Design review: a nanobody against ribosomal protein bS6

The target is small ribosomal subunit protein bS6 from Bacillota, a component of the ribosome's small subunit; the sequence shown may be one domain of it.

Target sequence: MKKYEVLYILANNLDEAAKEAQIAKYEAIVTNAGGEVTTTKWGVKKLAYPINFKSEGYYVLTEFTANADLPLEIERQMRIAKDEVLRFMIVAKD

The binder is a nanobody of 123 residues, numbered here sequentially along the chain rather than by an antibody scheme.

Starting design: QVQLVETGGGLVQAGGSLRLSCVASGGTFRIYSMGWFRQAPGKERDFVAGILWSGGSTYYQDSVKGRFTISRDNAKNTVYLQMNSLKPEDTAVYYCKALFSTSRNPNVRTSVWGRGTLVTVSS

Co-folded model of the target and the binder:
């Protein structure tokens, strides 16, 4: 397994339960595949430019281990959740 | 330091049932999910079932759907795996896994594995 990270921005107008549901979904994709996760909630930050007419977002960093196919599935799920996930970036760490 | 302890493994005949338990303990922590994996001799550790701690959403490997049921007791920090209609192919060491945060770092979640419990299903 290789090490990855995903930094993603949740719409800040989501309530706390909806934010947690999004975080839990992506964590479950990794943990159910046998990968290790570490999720750090960075919280509300101003965006460098507005996305969907929003100037703030809720930033989450998830570091994880996975086989190479799993980052593609996380990306696919985040693209489907376009109303909840404003932006994401997945980077291989090693 | 959170530790997971699995119990309930043993020898059972095909068609039989077992119930596994996994208890999380060690300090002050919050659980976000727990799950079960299994490792047969010479194979990699495979996902069996998982459960989210809030809301209780469950996930199953296709080969165990309808036979295995994952459940939780939030007050006891315990996850269960009810295994029915057991087959020789279910023979493995079963591992518990938890995703948690400690009160020291509540914004950081990480995972830990248990030591495992052996399940042997005889013909």

The structures and the rises, falls and ties in binding described here are all computational estimates; none was measured.

The starting design sat on one face of the target, made of a helix (E20 to N32), a short loop (G34, G35) and the strand that follows (E36 to K41). CDR3 did most of the work. Its R109 formed salt bridges with E20 and E27 on the helix, while the backbones of R109 and N107 hydrogen-bonded to the backbones of T39 and K41, so that the loop ran along the strand. Nearby, L99 lay against E27 and V37, V108 against T40, and K97, T110 and S111 hydrogen-bonded to G35, T38 and E36. CDR2 contributed Y59, resting on A28, with L52 only grazing A24 and A28. From the framework, F37 touched G34, F47 touched N32, and W113 hydrogen-bonded to E36. Each variant below changed one or more binder residues of the best design so far, called the baseline.

1. The first variant carried L52T, in CDR2, and was predicted to weaken binding by a large margin. The starting design stayed the baseline. L52 had made only slight contact with A24 and A28 on the target's helix, and with threonine there the model no longer placed the binder with any confidence. Threonine is smaller and more polar than leucine, but so light a contact does not explain so large a drop.

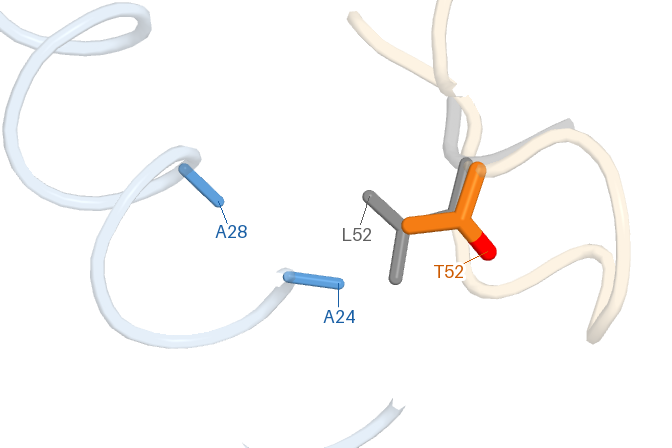
L52T in CDR2 beside target residues A24 and A28, with the old side chain in gray, the new one in orange and the target's residues in blue. Only one of the repeated predictions is pictured each time, with dashes for its possible hydrogen bonds; only those that persist from model to model count as bonds in the text.

2. The next variant combined L52W in CDR2 with N107D and R109Y in CDR3, and ranked far worse than the baseline, which was kept. Before the changes, R109 paired with E20 and E27, and N107 lay against K41 with a backbone hydrogen bond to it. Afterward no reliable placement remained. Tyrosine has no positive charge to offer the two glutamates, which probably hurt, although the three changes cannot be separated.

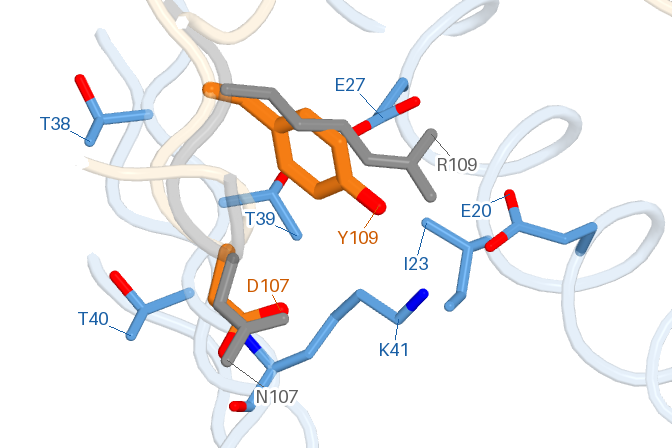
R109Y and N107D, laid onto the earlier design's pose, near target residues E20, I23, E27, T38, T39, T40 and K41.

3. Y59G and R109Y were then made together, in CDR2 and CDR3, and the pair was far inferior by the score. The baseline did not move. Y59 had rested on A28, and R109 had held its salt bridges to E20 and E27; the variant's binding position could not be predicted with confidence. Glycine has no side chain to cover A28, and tyrosine cannot replace arginine's charge, so either loss may have contributed.

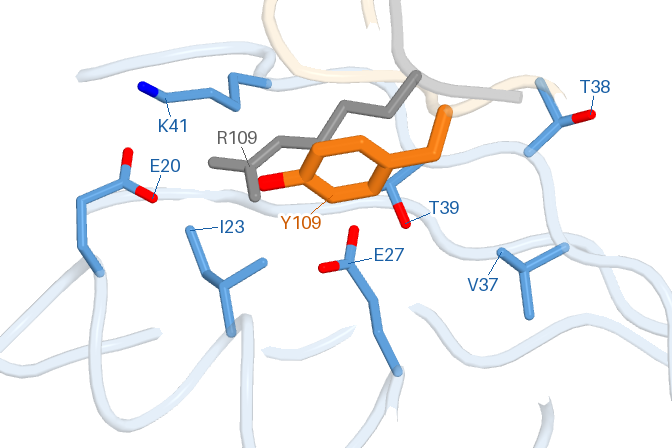
R109Y, laid onto the earlier design's pose, near target residues E20, I23, E27, V37, T38, T39 and K41.

4. L52Y, a single change in CDR2, was expected to reduce affinity, though less drastically than the variants before it, and was not carried forward. The new tyrosine made only slight contact with A24, much as leucine had with A24 and A28. Elsewhere T110 came to rest on T38, and S111 gained hydrogen bonds to V37. Those gains should have helped, so the contacts do not explain the lower rank.

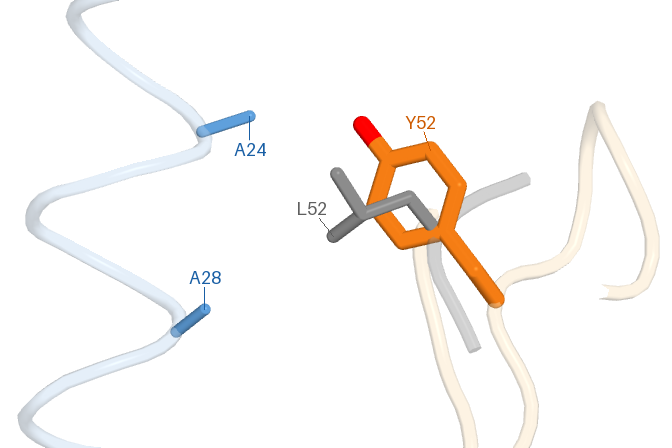
L52Y in CDR2 beside target residues A24 and A28.

5. L99R and T110I, both in CDR3, gave a variant that ranked much worse than the baseline, which remained in place. L99 had packed against E27 and V37, and T110 had hydrogen-bonded to T38; with both replaced, the modelled complex was no longer dependable. Isoleucine cannot make a side-chain hydrogen bond to T38, a likely cost, but the pair does not show which change mattered more.

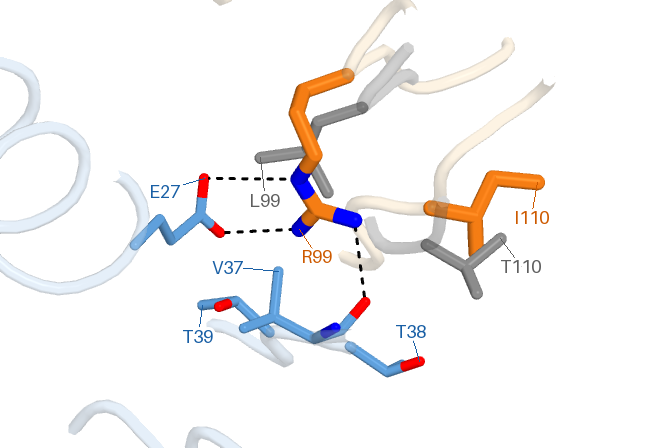
L99R and T110I in CDR3 near target residues E27, V37, T38 and T39.

6. R104S, in CDR3, was predicted to strengthen binding, and this variant became the new baseline. Neither the arginine nor the serine had a lasting contact with the target, and the one recorded difference was a loss: R109 no longer packed against T39. The contacts therefore give no reason for the gain. As a lone change, though, it can be credited with the result.

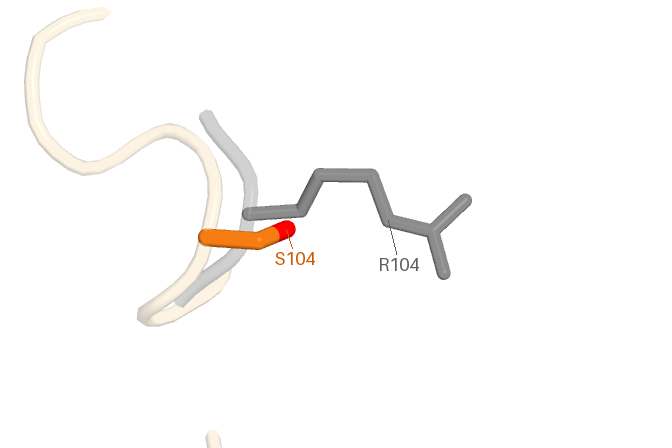
R104S in CDR3, with no target residue close enough to be drawn.

7. L99I and S111N, again in CDR3, were added to that baseline, and the pair ranked better still, so both were kept. I99 packed on T31 and V37, where L99 had covered E27 and V37. N111 rested on E36, and its side chain hydrogen-bonded to the backbone of V37, where S111 had bonded to E36. L52 also settled on A24 and T110 on T38, while F37 lost G34. Asparagine's longer polar side chain may have helped it reach V37, but the two changes share the credit.

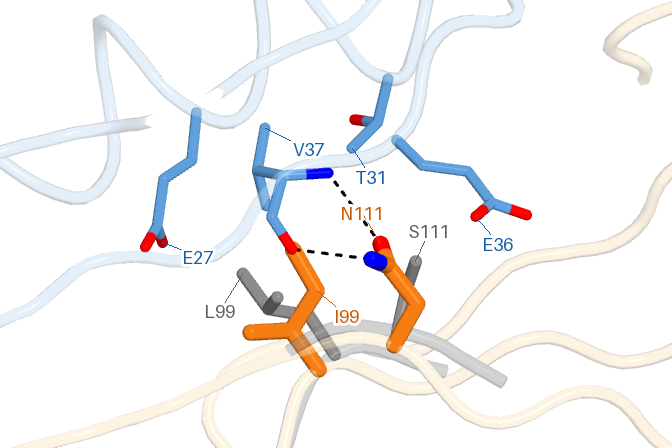
L99I and S111N in CDR3 near target residues E27, T31, E36 and V37.

8. Y59I in CDR2 and N111F in CDR3 made a variant that was predicted to weaken binding greatly; the baseline stood. Y59 had covered A28 and N32, whereas I59 only brushed N32. F111 still lay on E36 but lost the hydrogen bond to V37's backbone, and T110 lost its own bond there along with its packing on T38. Phenylalanine's side chain cannot hydrogen-bond as asparagine's did, which probably accounts for part of the fall.

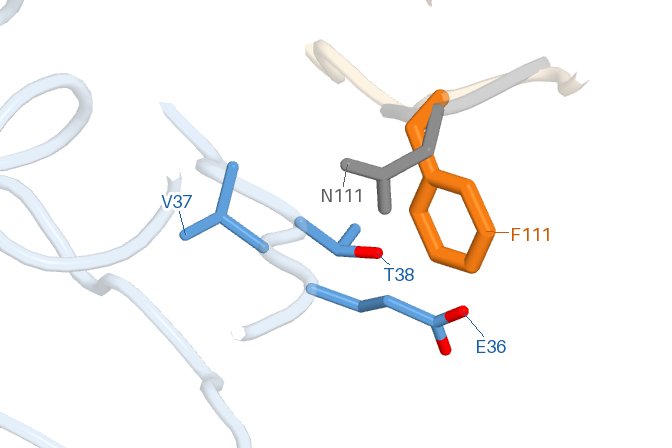
N111F in CDR3 near target residues E36, V37 and T38.

9. Y32A in CDR1 and T110S in CDR3 were tried together and ranked worse than the baseline, so neither was retained. A32 made only light contact with E20 and E27. T110 had hydrogen-bonded to T38 and to the backbone of V37 while packing on T38; S110 merely grazed V37. Serine keeps the hydroxyl but lacks threonine's methyl group, which may have left it less well held. R109 also lost its contact with I23.

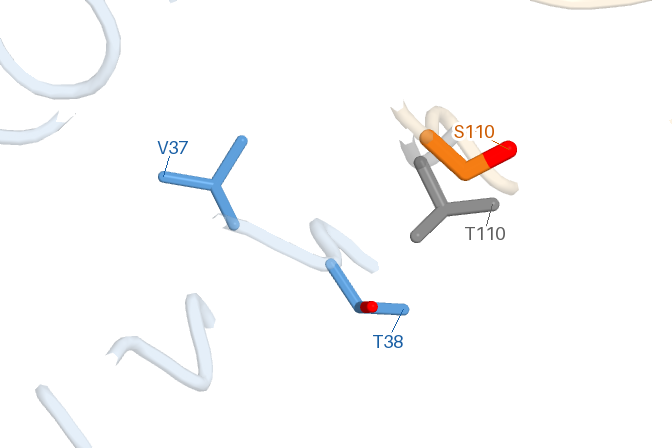
T110S in CDR3 near target residues V37 and T38.

10. F100Y, alone in CDR3, was far inferior by the score, and the baseline was unchanged. F100 had no steady contact with the target, yet with tyrosine in its place the binder could not be positioned convincingly. The change adds only a hydroxyl group. Nothing at the interface explains so large an effect.

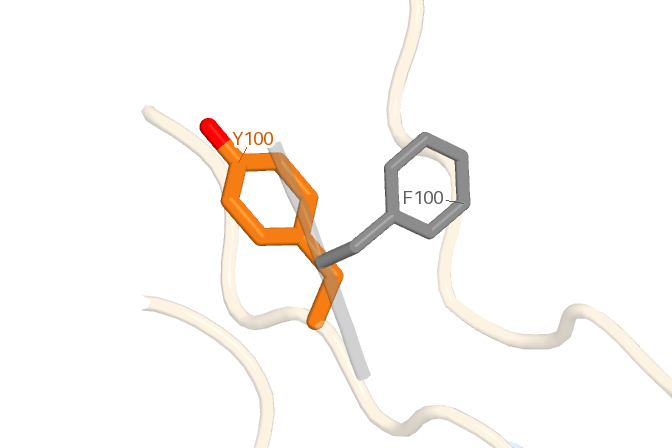
F100Y in CDR3, laid onto the earlier design's pose, with no target residue close enough to be drawn.

11. T102S, another single CDR3 change, was expected to reduce affinity severely and was dropped. T102 had no lasting target contact either, and the variant again lacked a trustworthy binding position. The chemical difference is one methyl group. Any influence on the shape of the loop would be a guess, because the contacts do not account for the result.

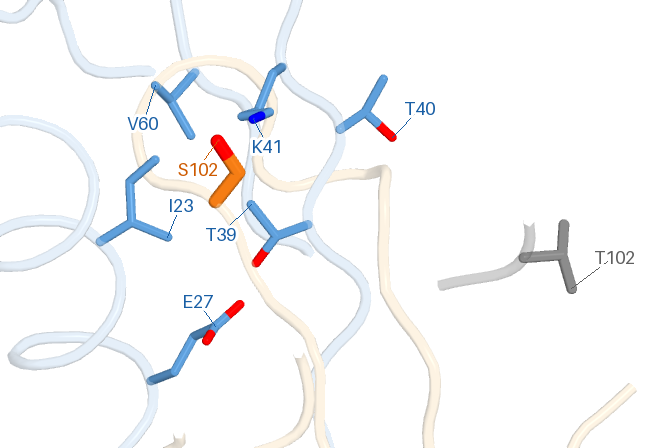
T102S in CDR3, laid onto the earlier design's pose, near target residues I23, E27, T39, T40, K41 and V60.

12. L52G in CDR2 and N107S in CDR3 produced a variant that ranked far below the baseline, which was kept. In that baseline L52 packed on A24, and N107 hydrogen-bonded through its backbone to K41's backbone. Neither contact could be traced afterward, since no settled pose emerged. Glycine leaves nothing to cover A24, a plausible part of the loss, but the serine change came with it.

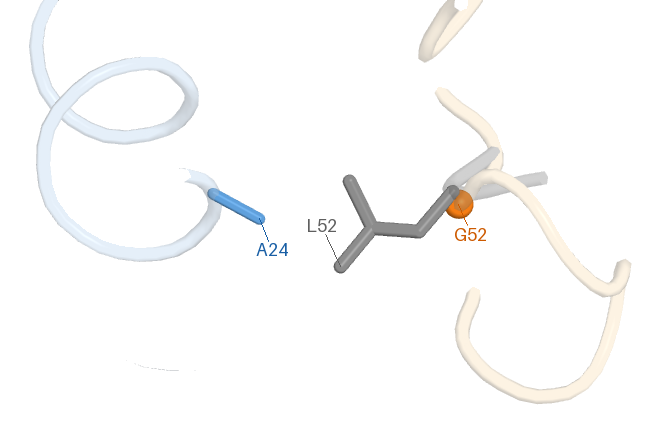
L52G in CDR2, laid onto the earlier design's pose, near target residue A24.

13. L52T and G55D in CDR2, with F100Y in CDR3, were made at once, and the trio was predicted to enhance binding; all three entered the baseline. T52 touched A24 more lightly than L52 had, and neither D55 nor Y100 held a steady target contact. The contacts thus do not explain the improvement. L52T and F100Y had each fared badly alone in earlier baselines, so their effects seem to depend on the surrounding sequence, and none of the three can be credited separately.

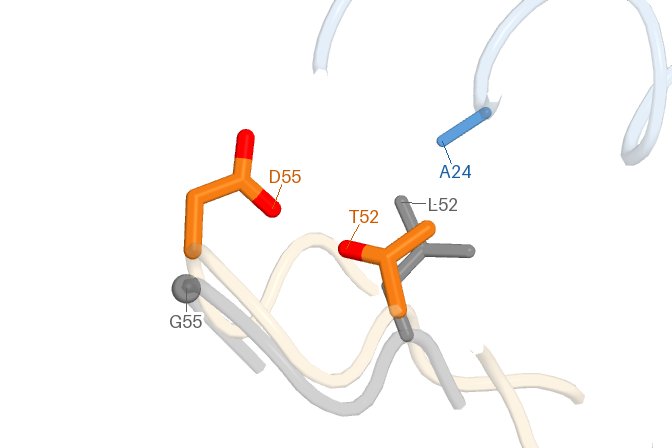
L52T and G55D in CDR2 near target residue A24.

14. Y32R in CDR1, with N107T and T110H in CDR3, gave a variant that ranked far worse, leaving the baseline as it was. Y32 had packed on E20, N107 had held its backbone bond to K41, and T110 had bonded to T38 and V37. None of this survived in a confident model. Arginine might have been expected to suit the acidic E20, so charge at position 32 evidently did not rescue the set; which change did the harm is unresolved.

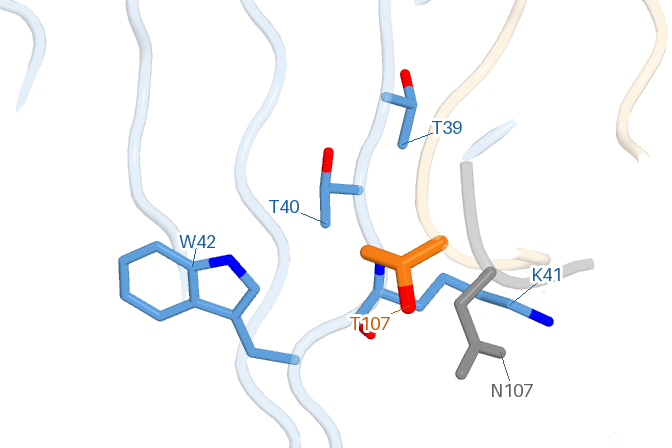
N107T in CDR3, laid onto the earlier design's pose, near target residues T39, T40, K41 and W42.

15. R109Y and N111S, both in CDR3, were predicted to weaken binding heavily, and the baseline held. Here the binder moved to a different site: Y109 packed on M89 and V91, and backbone hydrogen bonds ran to I90, A92 and D94. The salt bridges to E20 and E27 were gone. Without arginine's charge, the original site probably had less to hold this loop, though N111S was changed too.

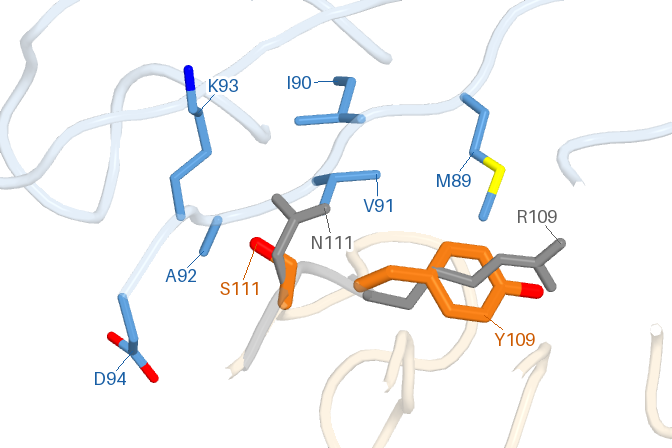
R109Y and N111S, with the old binder laid onto the new pose, near target residues M89, I90, V91, A92, K93 and D94.

16. Y32L, a single change in CDR1, was inferior by the score and was not adopted. Y32 had packed on E20, while L32 barely reached it. K97 gained a salt bridge with E36 and I99 reached T31, but T110 lost its packing on T38 and its bond to V37's backbone. The smaller leucine probably covers E20 less well, and the new salt bridge did not make up the difference.

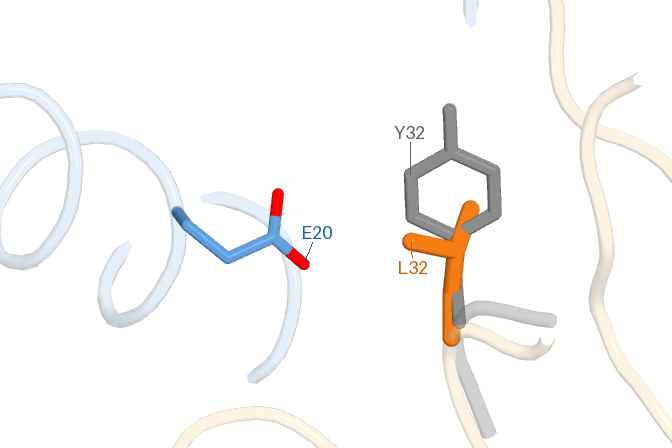
Y32L in CDR1 near target residue E20.

The best design overall was the variant from paragraph 13, which carried R104S, L99I, S111N, L52T, G55D and F100Y. It was predicted to bind far better than the starting design, with a confident interface.

Final design: QVQLVETGGGLVQAGGSLRLSCVASGGTFRIYSMGWFRQAPGKERDFVAGITWSDGSTYYQDSVKGRFTISRDNAKNTVYLQMNSLKPEDTAVYYCKAIYSTSSNPNVRTNVWGRGTLVTVSS

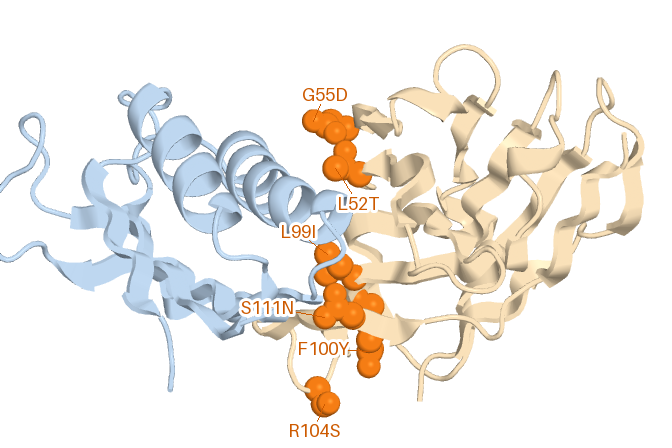
The whole final complex, with the target in pale blue, the binder in pale orange and the side chains that differ from the start as orange spheres.

What this target wants, as far as the predictions show, is a CDR3 that runs along the strand from E36 to K41 and also reaches the acidic helix. Position 109 anchors it: the predictions favor arginine, facing E20 and E27, and every variant with tyrosine there fell far behind, though always alongside other changes. At 110, threonine bonded to T38 and V37, and isoleucine, serine and histidine all appeared only in losing combinations. At 111, asparagine, polar and long enough to reach V37's backbone, came in with a winning pair; phenylalanine did not keep that bond. At 99, a branched nonpolar residue such as isoleucine suits V37, while arginine sat in a losing pair. Asparagine at 107 is best left alone, since aspartate, serine and threonine each featured in failures, never by themselves.

Around that core, the predictions favor an aromatic residue at 59 to cover A28 and N32, and tyrosine at 32 against E20, where leucine alone ranked worse. F47, K97, V108 and W113 also make contacts in the final design but were never varied, so their importance is untested. Position 52 is less clear: threonine failed alone yet belonged to the best design. Positions without steady target contact still deserve care. R104S helped on its own, T102S hurt badly on its own, and F100Y went from harmful alone to acceptable in company. What to avoid, then, is giving up the positive charge at 109, trading away polar side chains that bond to the strand, shrinking the aromatic contacts on the helix, and assuming that a change far from the target will be harmless.